Scientist: The target is a peptidoglycan-binding domain-containing protein from Clostridioides difficile.

Target sequence: IIRYKKGYVFEVTGPKSYTLNVSNTVVGYNRVESGNPVHLVQLLCRTLDGSSIDDDSEFGPATYNAVKSLQGRLGLTRDGIVGRSHLASCRRALLEKRLSH

Starting antibody Fv: VH: QVQLVQSGGEVKKPGASVKVSCKASGYSFDEHSVSWVRQAPGQGLEWMGWIAPNSGKTKYAQKVQGRVSMTIDTHTSTANMELRSLRSDDTAVYYCAKLNFGRLTSGSLLDKDVWGQGTTVTVSS VL: DVVMTQSPLSLPVTLGQPASISCRSSQSLLDGAGINWLSWFQQRPGQSPRRLIYKGSNLVSGVPDRFSGSGSGTDFTLKISRVEAEDVGVYYCMQGYTRPYTFGGGTKVEIK

Here is the predicted structure of the unmutated complex.
Amino acid sequence: IIRYKKGYVFEVTGPKSYTLNVSNTVVGYNRVESGNPVHLVQLLCRTLDGSSIDDDSEFGPATYNAVKSLQGRLGLTRDGIVGRSHLASCRRALLEKRLSH
Amino acid sequence: QVQLVQSGGEVKKPGASVKVSCKASGYSFDEHSVSWVRQAPGQGLEWMGWIAPNSGKTKYAQKVQGRVSMTIDTHTSTANMELRSLRSDDTAVYYCAKLNFGRLTSGSLLDKDVWGQGTTVTVSS
Amino acid sequence: DVVMTQSPLSLPVTLGQPASISCRSSQSLLDGAGINWLSWFQQRPGQSPRRLIYKGSNLVSGVPDRFSGSGSGTDFTLKISRVEAEDVGVYYCMQGYTRPYTFGGGTKVEIK
Repeated sequence: IIRYKKGYVFEVTGPKSYTLNVSNTVVGYNRVESGNPVHLVQLLCRTLDGSSIDDDSEFGPATYNAVKSLQGRLGLTRDGIVGRSHLASCRRALLEKRLSH
Repeated sequence: QVQLVQSGGEVKKPGASVKVSCKASGYSFDEHSVSWVRQAPGQGLEWMGWIAPNSGKTKYAQKVQGRVSMTIDTHTSTANMELRSLRSDDTAVYYCAKLNFGRLTSGSLLDKDVWGQGTTVTVSS
Repeated sequence: DVVMTQSPLSLPVTLGQPASISCRSSQSLLDGAGINWLSWFQQRPGQSPRRLIYKGSNLVSGVPDRFSGSGSGTDFTLKISRVEAEDVGVYYCMQGYTRPYTFGGGTKVEIK
């Protein structure tokens, strides 16, 4: 489960829990391609777009396509790159779903 | 230093089960998947399956589906693979591995593949 | 599951001469961003496998530049420009496009 906290801080709760500040993080090919930032992005795709991708912390073809699909839903450029504008739109969408603190 | 250290070799009879452990050190175990690969004597590499670090979700190769279970314990940074209903053709060296499919151009140990030393499992009557 | 077919199965080569290994995939490994999810591994006798090439053609850090990968979609090639004694071993292609991941059957490189 993802909840927005404040700024660019997101909280993930599940089998493993963490809090992540992604204000200066870019996820995508030739950027951040593994680890908790990728896992957060995968969960955003699952939560906000109903994606069925594995949340495996690895940015591969399935995650790339899921990001482009979410970008389309959010009205963003469909380039598979998750930066500040993408995360800001995700933050707004989480607030609308009451997934925040 | 980044490493995966596996449990010792085992000799089993057909029909038994085996559990191979794989202990990680030197990296954020809870951020990376673990793959299991085996190699029968004189044969090629066979990817058996994989376990996701956060959800514990698994995917198994069709050949071992139904007989294999993979788990992780983040408190001990240990992955386990159990193979049940052993047959003689399960005789192999079993590897755990952290396989990085992203960027591998860096000299950083965190960006490299890591393989365990291998665990020999012998199934004989 | 994606089937990976390598040829030849055995490749005797003369020291200093080129070697070429083919890998064919039962489905395309090329994604929408133009990345081919194909890796090449080397296994020297008695050792764990080591990745040489990732994403079709990218050389892993520390791997000699006499190794190169080419191809796209379903057809891929590993080349060694000048074979050295230390290149003896078995070479595997592996697809990382979709799980379950799969290896090719291997190509044994020997010095004749």

Colleague: The structures and binding effects are model predictions, so experiments might show something different.

Scientist: Numbering each chain sequentially, the first step combines heavy S55G in CDR-H2, heavy R103Y in CDR-H3 and light Y97W in CDR-L3. What happens?

Colleague: Computed binding goes down, so the start remains the baseline. Both heavy positions only graze the target, before and after. Light Trp97 rests on target Pro61 as tyrosine does, but light Asp31 loses its contact with that proline. No single replacement can be blamed.

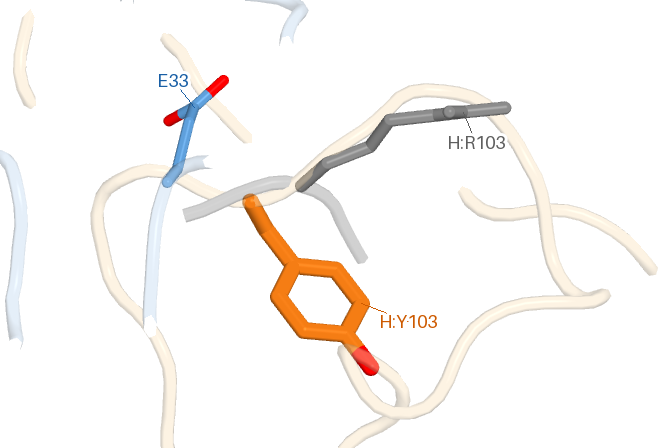
Heavy R103Y near target Glu33, with the old side chain gray, the new one orange and target residues blue. Dashes in these pictures mark polar contacts in a single prediction; the text follows the consensus of the predictions, so the two can differ.

Scientist: What about heavy S33K in CDR-H1 with heavy D111Y in CDR-H3?

Colleague: Computed binding goes up, and both enter the baseline. Heavy Ser33 hydrogen-bonds to target Glu58, whereas the longer, positive lysine forms salt bridges with both Asp56 and Glu58. Heavy Tyr111 hydrogen-bonds to the target's Ser34 backbone, where aspartate has no lasting contact. Either could help, since both make the binder less negative opposite acidic loops.

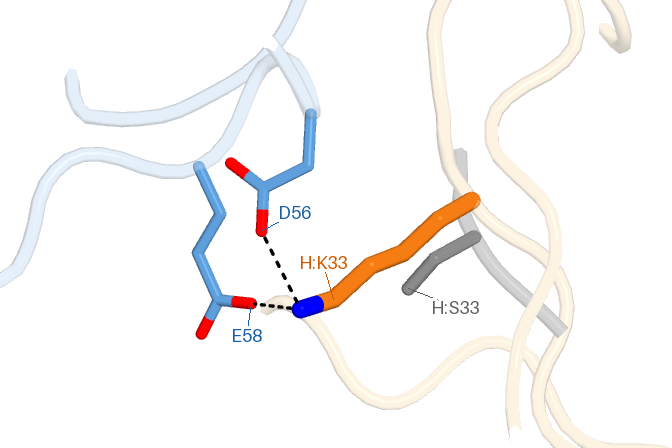
Heavy S33K with target Asp56 and Glu58.

Scientist: And heavy F101L, in CDR-H3?

Colleague: Computed binding holds level, so phenylalanine stays. It only brushes target Glu33, and leucine brushes Glu33 and Ser34, so there seems little to lose here.

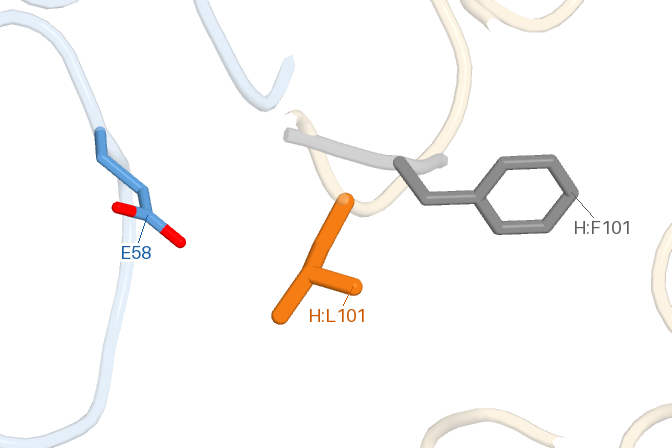
Heavy F101L with target Glu58.

Scientist: Suppose we combine heavy E31N, A52N and F101Y, one in each heavy CDR.

Colleague: Computed binding goes down sharply. The shorter heavy Asn31 keeps glutamate's contact with target Gly35 but loses the packing and backbone hydrogen bond at Asn36. Heavy Asn52 trades alanine's packing on target Asp56 for a bond to the Asp55 backbone, while heavy Tyr101 remains peripheral. Light Arg99 also loses its bridge to target Glu58, so several causes are possible.

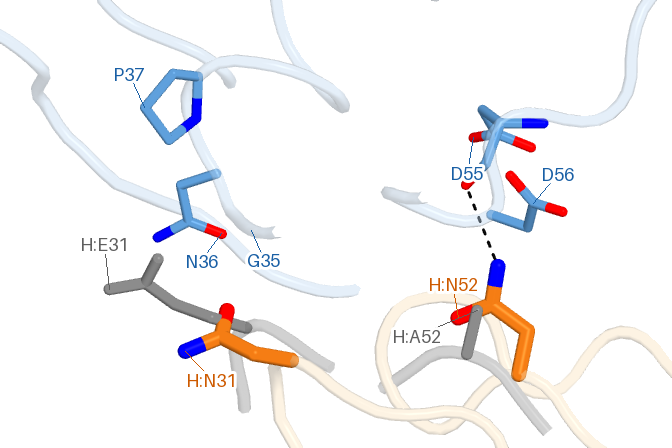
Heavy E31N and A52N with target Gly35, Asn36, Pro37, Asp55 and Asp56.

Scientist: What does light Y101H do in CDR-L3?

Colleague: It leaves computed binding about the same and is not kept. Tyrosine hydrogen-bonds to target Glu58 and histidine makes no stable contact, so that bond looks dispensable.

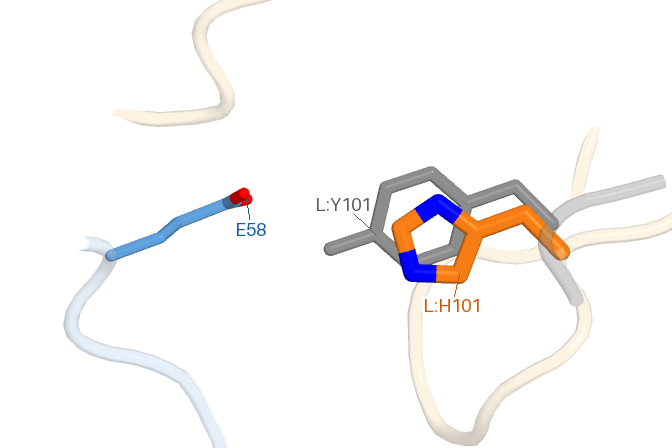
Light Y101H with target Glu58.

Scientist: Take heavy K57R in CDR-H2, heavy L109Y in CDR-H3 and light R99K in CDR-L3 together.

Colleague: Computed binding goes up, and all three join the baseline. Heavy Arg57 keeps lysine's salt bridge to target Asp55 and shifts its packing to Asp54, still near the like-charged Arg46. Neither residue at heavy 109 touches the target consistently. Light Lys99 keeps the bridge to target Asp56 but drops the one to Glu58. These contacts don't explain the gain.

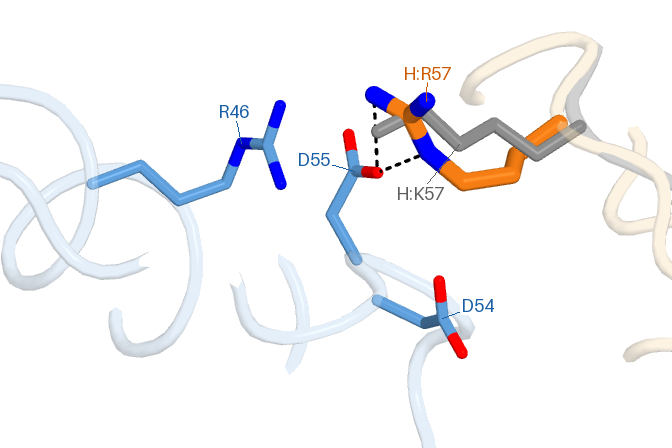
Heavy K57R with target Arg46, Asp54 and Asp55.

Scientist: How does heavy L99R in CDR-H3 fare?

Colleague: With it, computed binding goes up, making this the new baseline. Leucine hardly reaches target Glu58, while arginine lies against it and forms a salt bridge. Pairing that charge plausibly drives the gain, though heavy Phe101 also settles onto target Glu33.

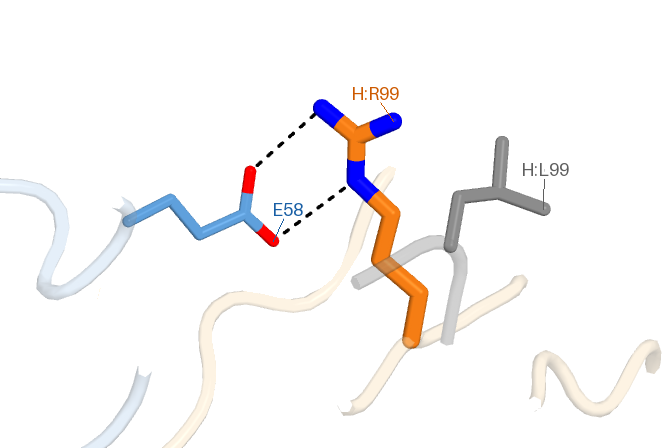
Heavy L99R with target Glu58.

Scientist: Does arginine suit heavy 109, as Y109R?

Colleague: Computed binding goes down. In the current baseline, heavy Tyr109 packs against target Glu33 and hydrogen-bonds to it. Arginine merely skims the target's Asn30 and Arg31, and heavy Asn100 and Phe101 lose hydrogen bonds to target Ser34. A positive charge apparently cannot substitute for the ring's fit.

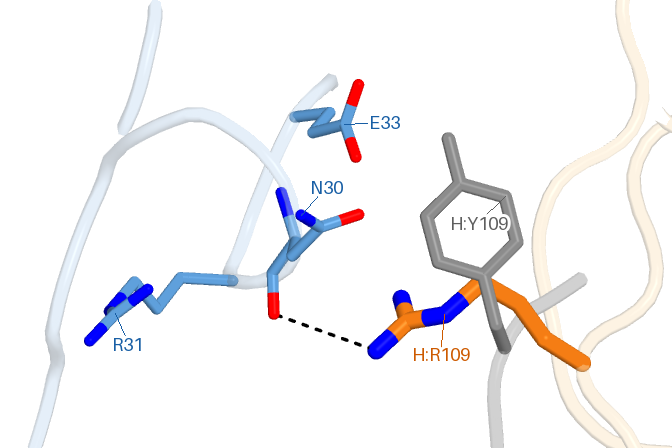
Heavy Y109R with target Asn30, Arg31 and Glu33.

Scientist: What of heavy R57V with light D31R, in CDR-L1?

Colleague: Computed binding goes down a long way. Heavy Val57 touches target Asp54 and removes the repulsion with Arg46, but cannot bridge to Asp55. Light Arg31 loses aspartate's hydrogen bond to target Tyr29 and its packing on Tyr29 and Pro61. Either loss could account for the drop.

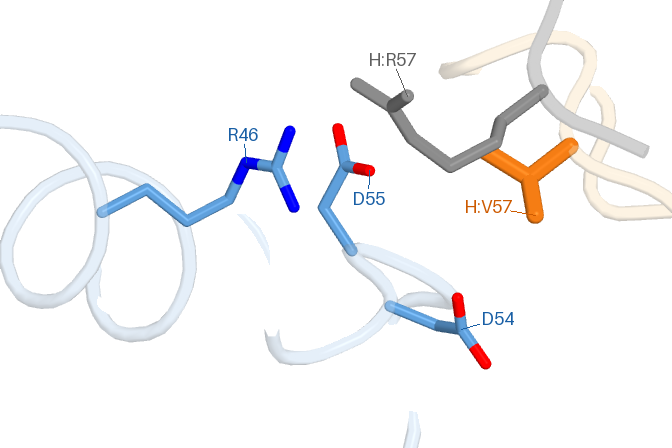
Heavy R57V with target Arg46, Asp54 and Asp55.

Scientist: And asparagine at heavy 109, Y109N?

Colleague: Here computed binding goes down. Asparagine can form hydrogen bonds, but it makes no lasting contact and is probably too short to reach target Glu33 as tyrosine does.

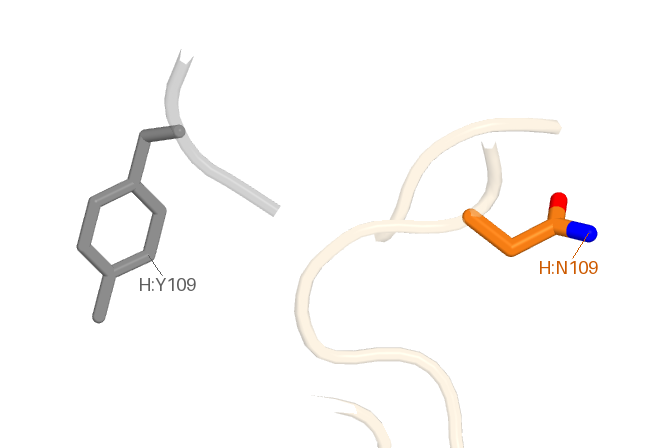
Heavy Y109N, with the old binder laid onto the new pose and no target residue close enough to draw.

Scientist: Now combine heavy F101L with light W37F in CDR-L1 and light Y97L.

Colleague: Computed binding goes down steeply. Heavy Phe101 now lies against target Glu33, Ser34 and Glu58, and leucine gives up Glu58 and a backbone bond to Ser34. Light Phe37 covers target Tyr29 and Pro61 but misses Gly60, which tryptophan reaches. Light Leu97 still meets target Pro61. Smaller side chains may loosen the fit collectively, and the earlier tolerance of F101L need not hold in this baseline.

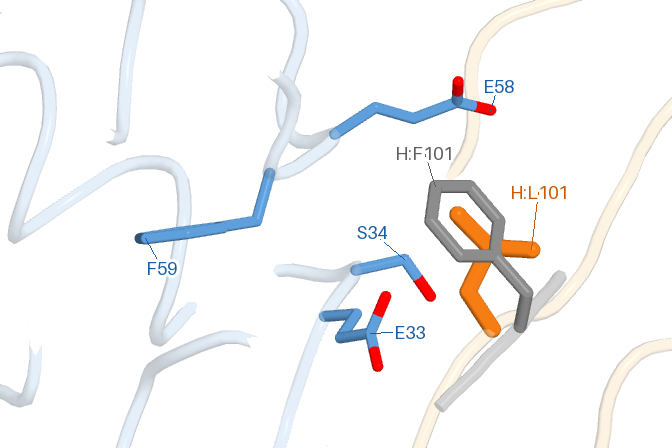
Heavy F101L with target Glu33, Ser34, Glu58 and Phe59.

Scientist: What comes of heavy K33T, N100P and F101Y?

Colleague: Together they make computed binding go down. Heavy Thr33 still touches target Asp56 and hydrogen-bonds to Glu58, but both salt bridges go. In CDR-H3, Pro100 loses asparagine's hydrogen bond to target Ser34, and heavy Tyr101 retains only a backbone bond to that serine. Lost charge pairing and a disturbed loop are both plausible causes.

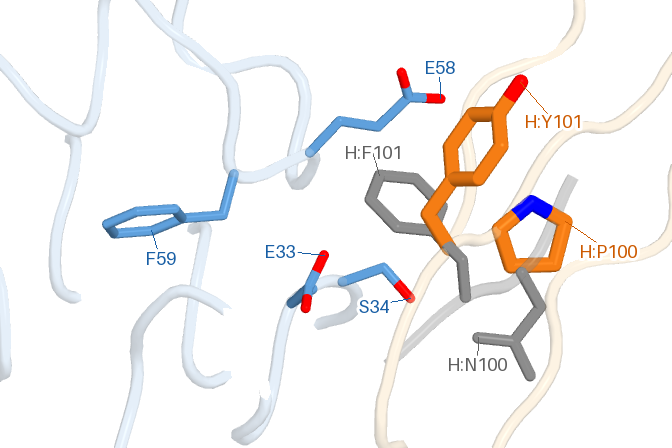
Heavy F101Y and N100P with target Glu33, Ser34, Glu58 and Phe59.

Scientist: Consider heavy D30G in CDR-H1, with heavy N54D and S55G in CDR-H2.

Colleague: Computed binding barely moves, and the baseline stands. Heavy Gly30 loses the salt bridge to target Lys16, and heavy Gly55 loses only glancing contacts. Heavy Asp54 touches target Pro15 instead of hydrogen-bonding to His39 and Ser57. New bonds from heavy Glu31 to target Asn36 and heavy Arg57 to target His39 may compensate.

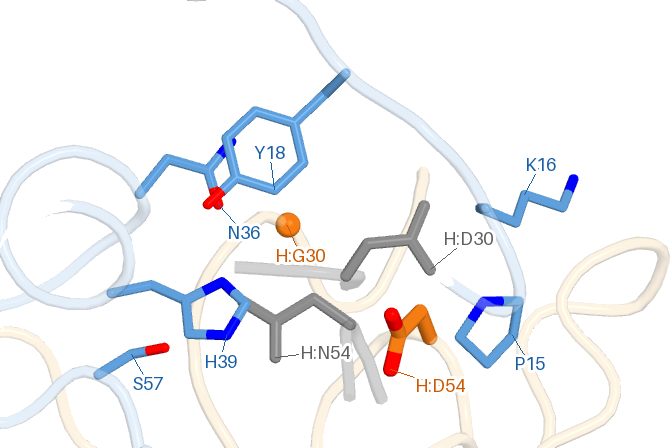
Heavy N54D and D30G with target Pro15, Lys16, Tyr18, Asn36, His39 and Ser57.

Scientist: What about proline at heavy 99, R99P?

Colleague: Computed binding goes down. Proline still touches target Glu58 but forms no salt bridge, which supports a role for the charge. It may also bend CDR-H3, since heavy Asn100 and Phe101 lose contacts.

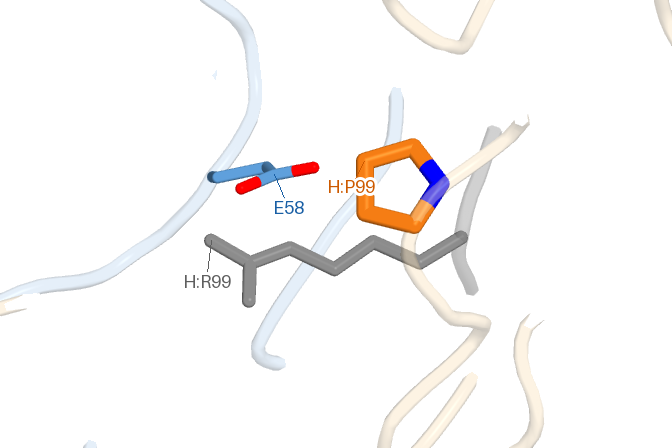
Heavy R99P with target Glu58.

Scientist: And heavy R103T?

Colleague: That makes computed binding go down. Heavy Arg103 now lies along target Asn30 and Arg31, hydrogen-bonding to Asn30's side chain and to both backbones. Threonine only grazes the target's Arg31 and Val32, suggesting that reach and hydrogen-bond donors matter here.

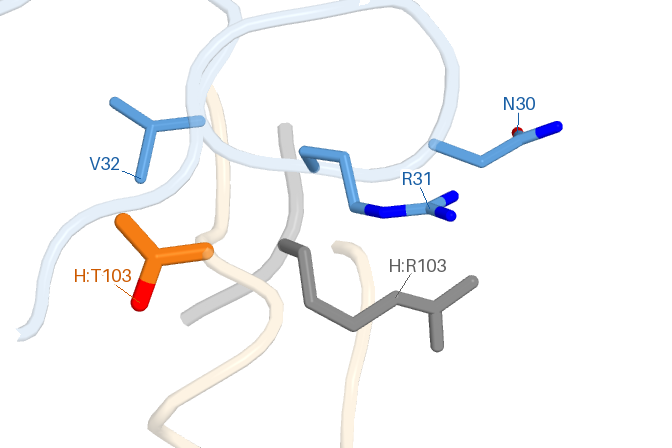
Heavy R103T with target Asn30, Arg31 and Val32.

Scientist: What does heavy G56R change, in CDR-H2?

Colleague: Computed binding is essentially unchanged, so glycine stays. Arginine turns a faint contact with target Pro15 into packing, but finds no acidic partner.

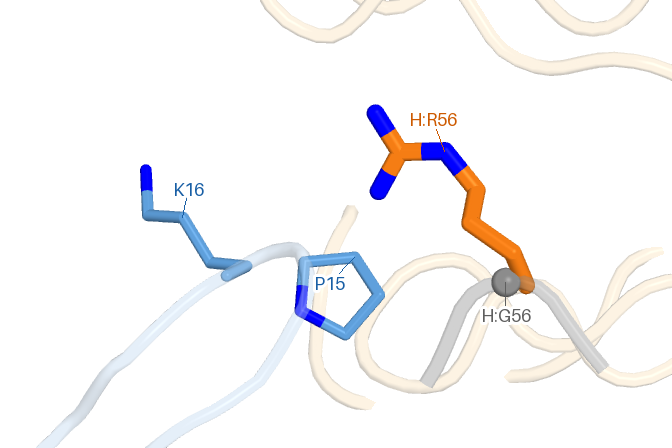
Heavy G56R with target Pro15 and Lys16.

Scientist: How about light Y97F?

Colleague: Computed binding stays about level, and tyrosine is retained. Both rings rest on target Pro61, so the hydroxyl appears unnecessary.

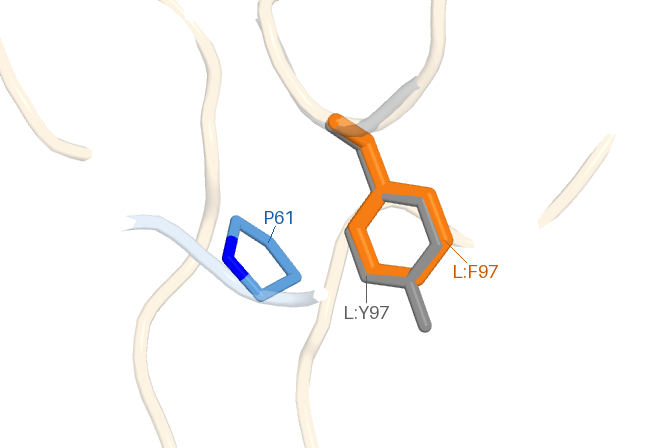
Light Y97F with target Pro61.

Scientist: And heavy F101Y with heavy Y109Q?

Colleague: For this pair, computed binding goes down. Heavy Tyr101 only skims target Glu33 and Ser34, losing phenylalanine's packing and backbone bonds, while heavy Gln109 loses hold of Glu33. Other replacements of Tyr109 also cost predicted binding, so F101Y cannot be singled out.

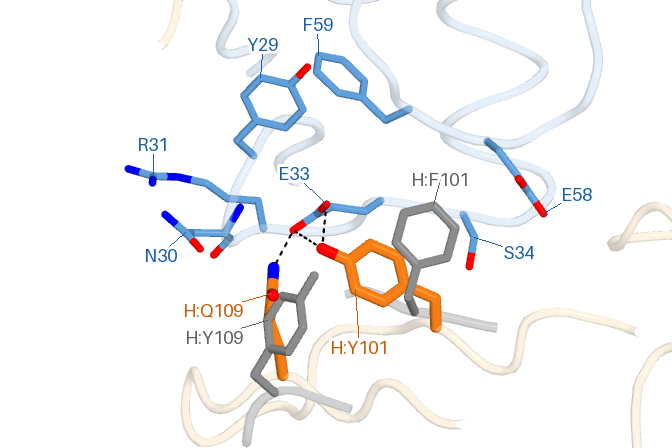
Heavy F101Y and Y109Q with target Tyr29, Asn30, Arg31, Glu33, Ser34, Glu58 and Phe59.

Scientist: Which design comes out best overall?

Colleague: The baseline from step seven, carrying heavy S33K, K57R, L99R, L109Y and D111Y, plus light R99K. Its computed binding is far above the start's, and its interface is predicted with confidence.

Final sequence: VH: QVQLVQSGGEVKKPGASVKVSCKASGYSFDEHKVSWVRQAPGQGLEWMGWIAPNSGRTKYAQKVQGRVSMTIDTHTSTANMELRSLRSDDTAVYYCAKRNFGRLTSGSYLYKDVWGQGTTVTVSS VL: DVVMTQSPLSLPVTLGQPASISCRSSQSLLDGAGINWLSWFQQRPGQSPRRLIYKGSNLVSGVPDRFSGSGSGTDFTLKISRVEAEDVGVYYCMQGYTKPYTFGGGTKVEIK

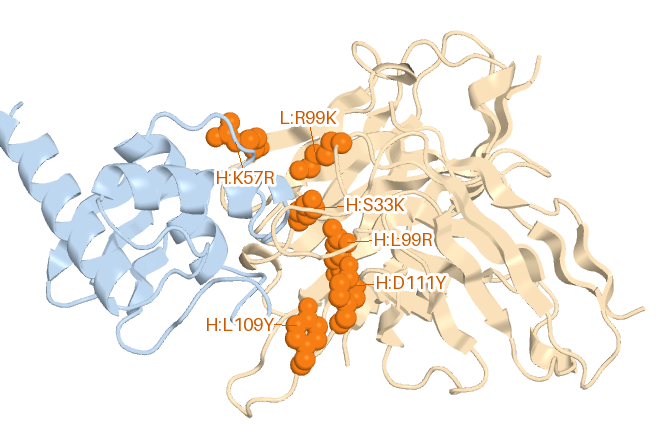
The final complex, with the target pale blue, the binder pale orange and side chains that differ from the start as orange spheres.

Scientist: So what does this target want from a binder?

Colleague: The predictions favor long, positive side chains facing its acidic loop from Asp54 to Glu58. Heavy Arg99 has the clearest support, alongside heavy Lys33, heavy Arg57 and light Lys99. Along the target's Asn30 to Ser34, they favor heavy Arg103 for hydrogen bonds and heavy Tyr109 for a ring with a hydroxyl, with heavy Asn100 and Phe101 holding Ser34.

On evidence from combined replacements, it also seems best to keep heavy Glu31 against target Asn36, and light Asp31 and Trp37 against target Tyr29 and Pro61. Light 97 accepts tyrosine or phenylalanine, and the edge near target Pro15 and Lys16 looks tolerant.

The predictions argue against proline at heavy 99, a short side chain at heavy 103 and giving up the ring at heavy 109. Nor do they reward positive charge everywhere: it seems to help where the side chain reaches a partner without displacing a good contact.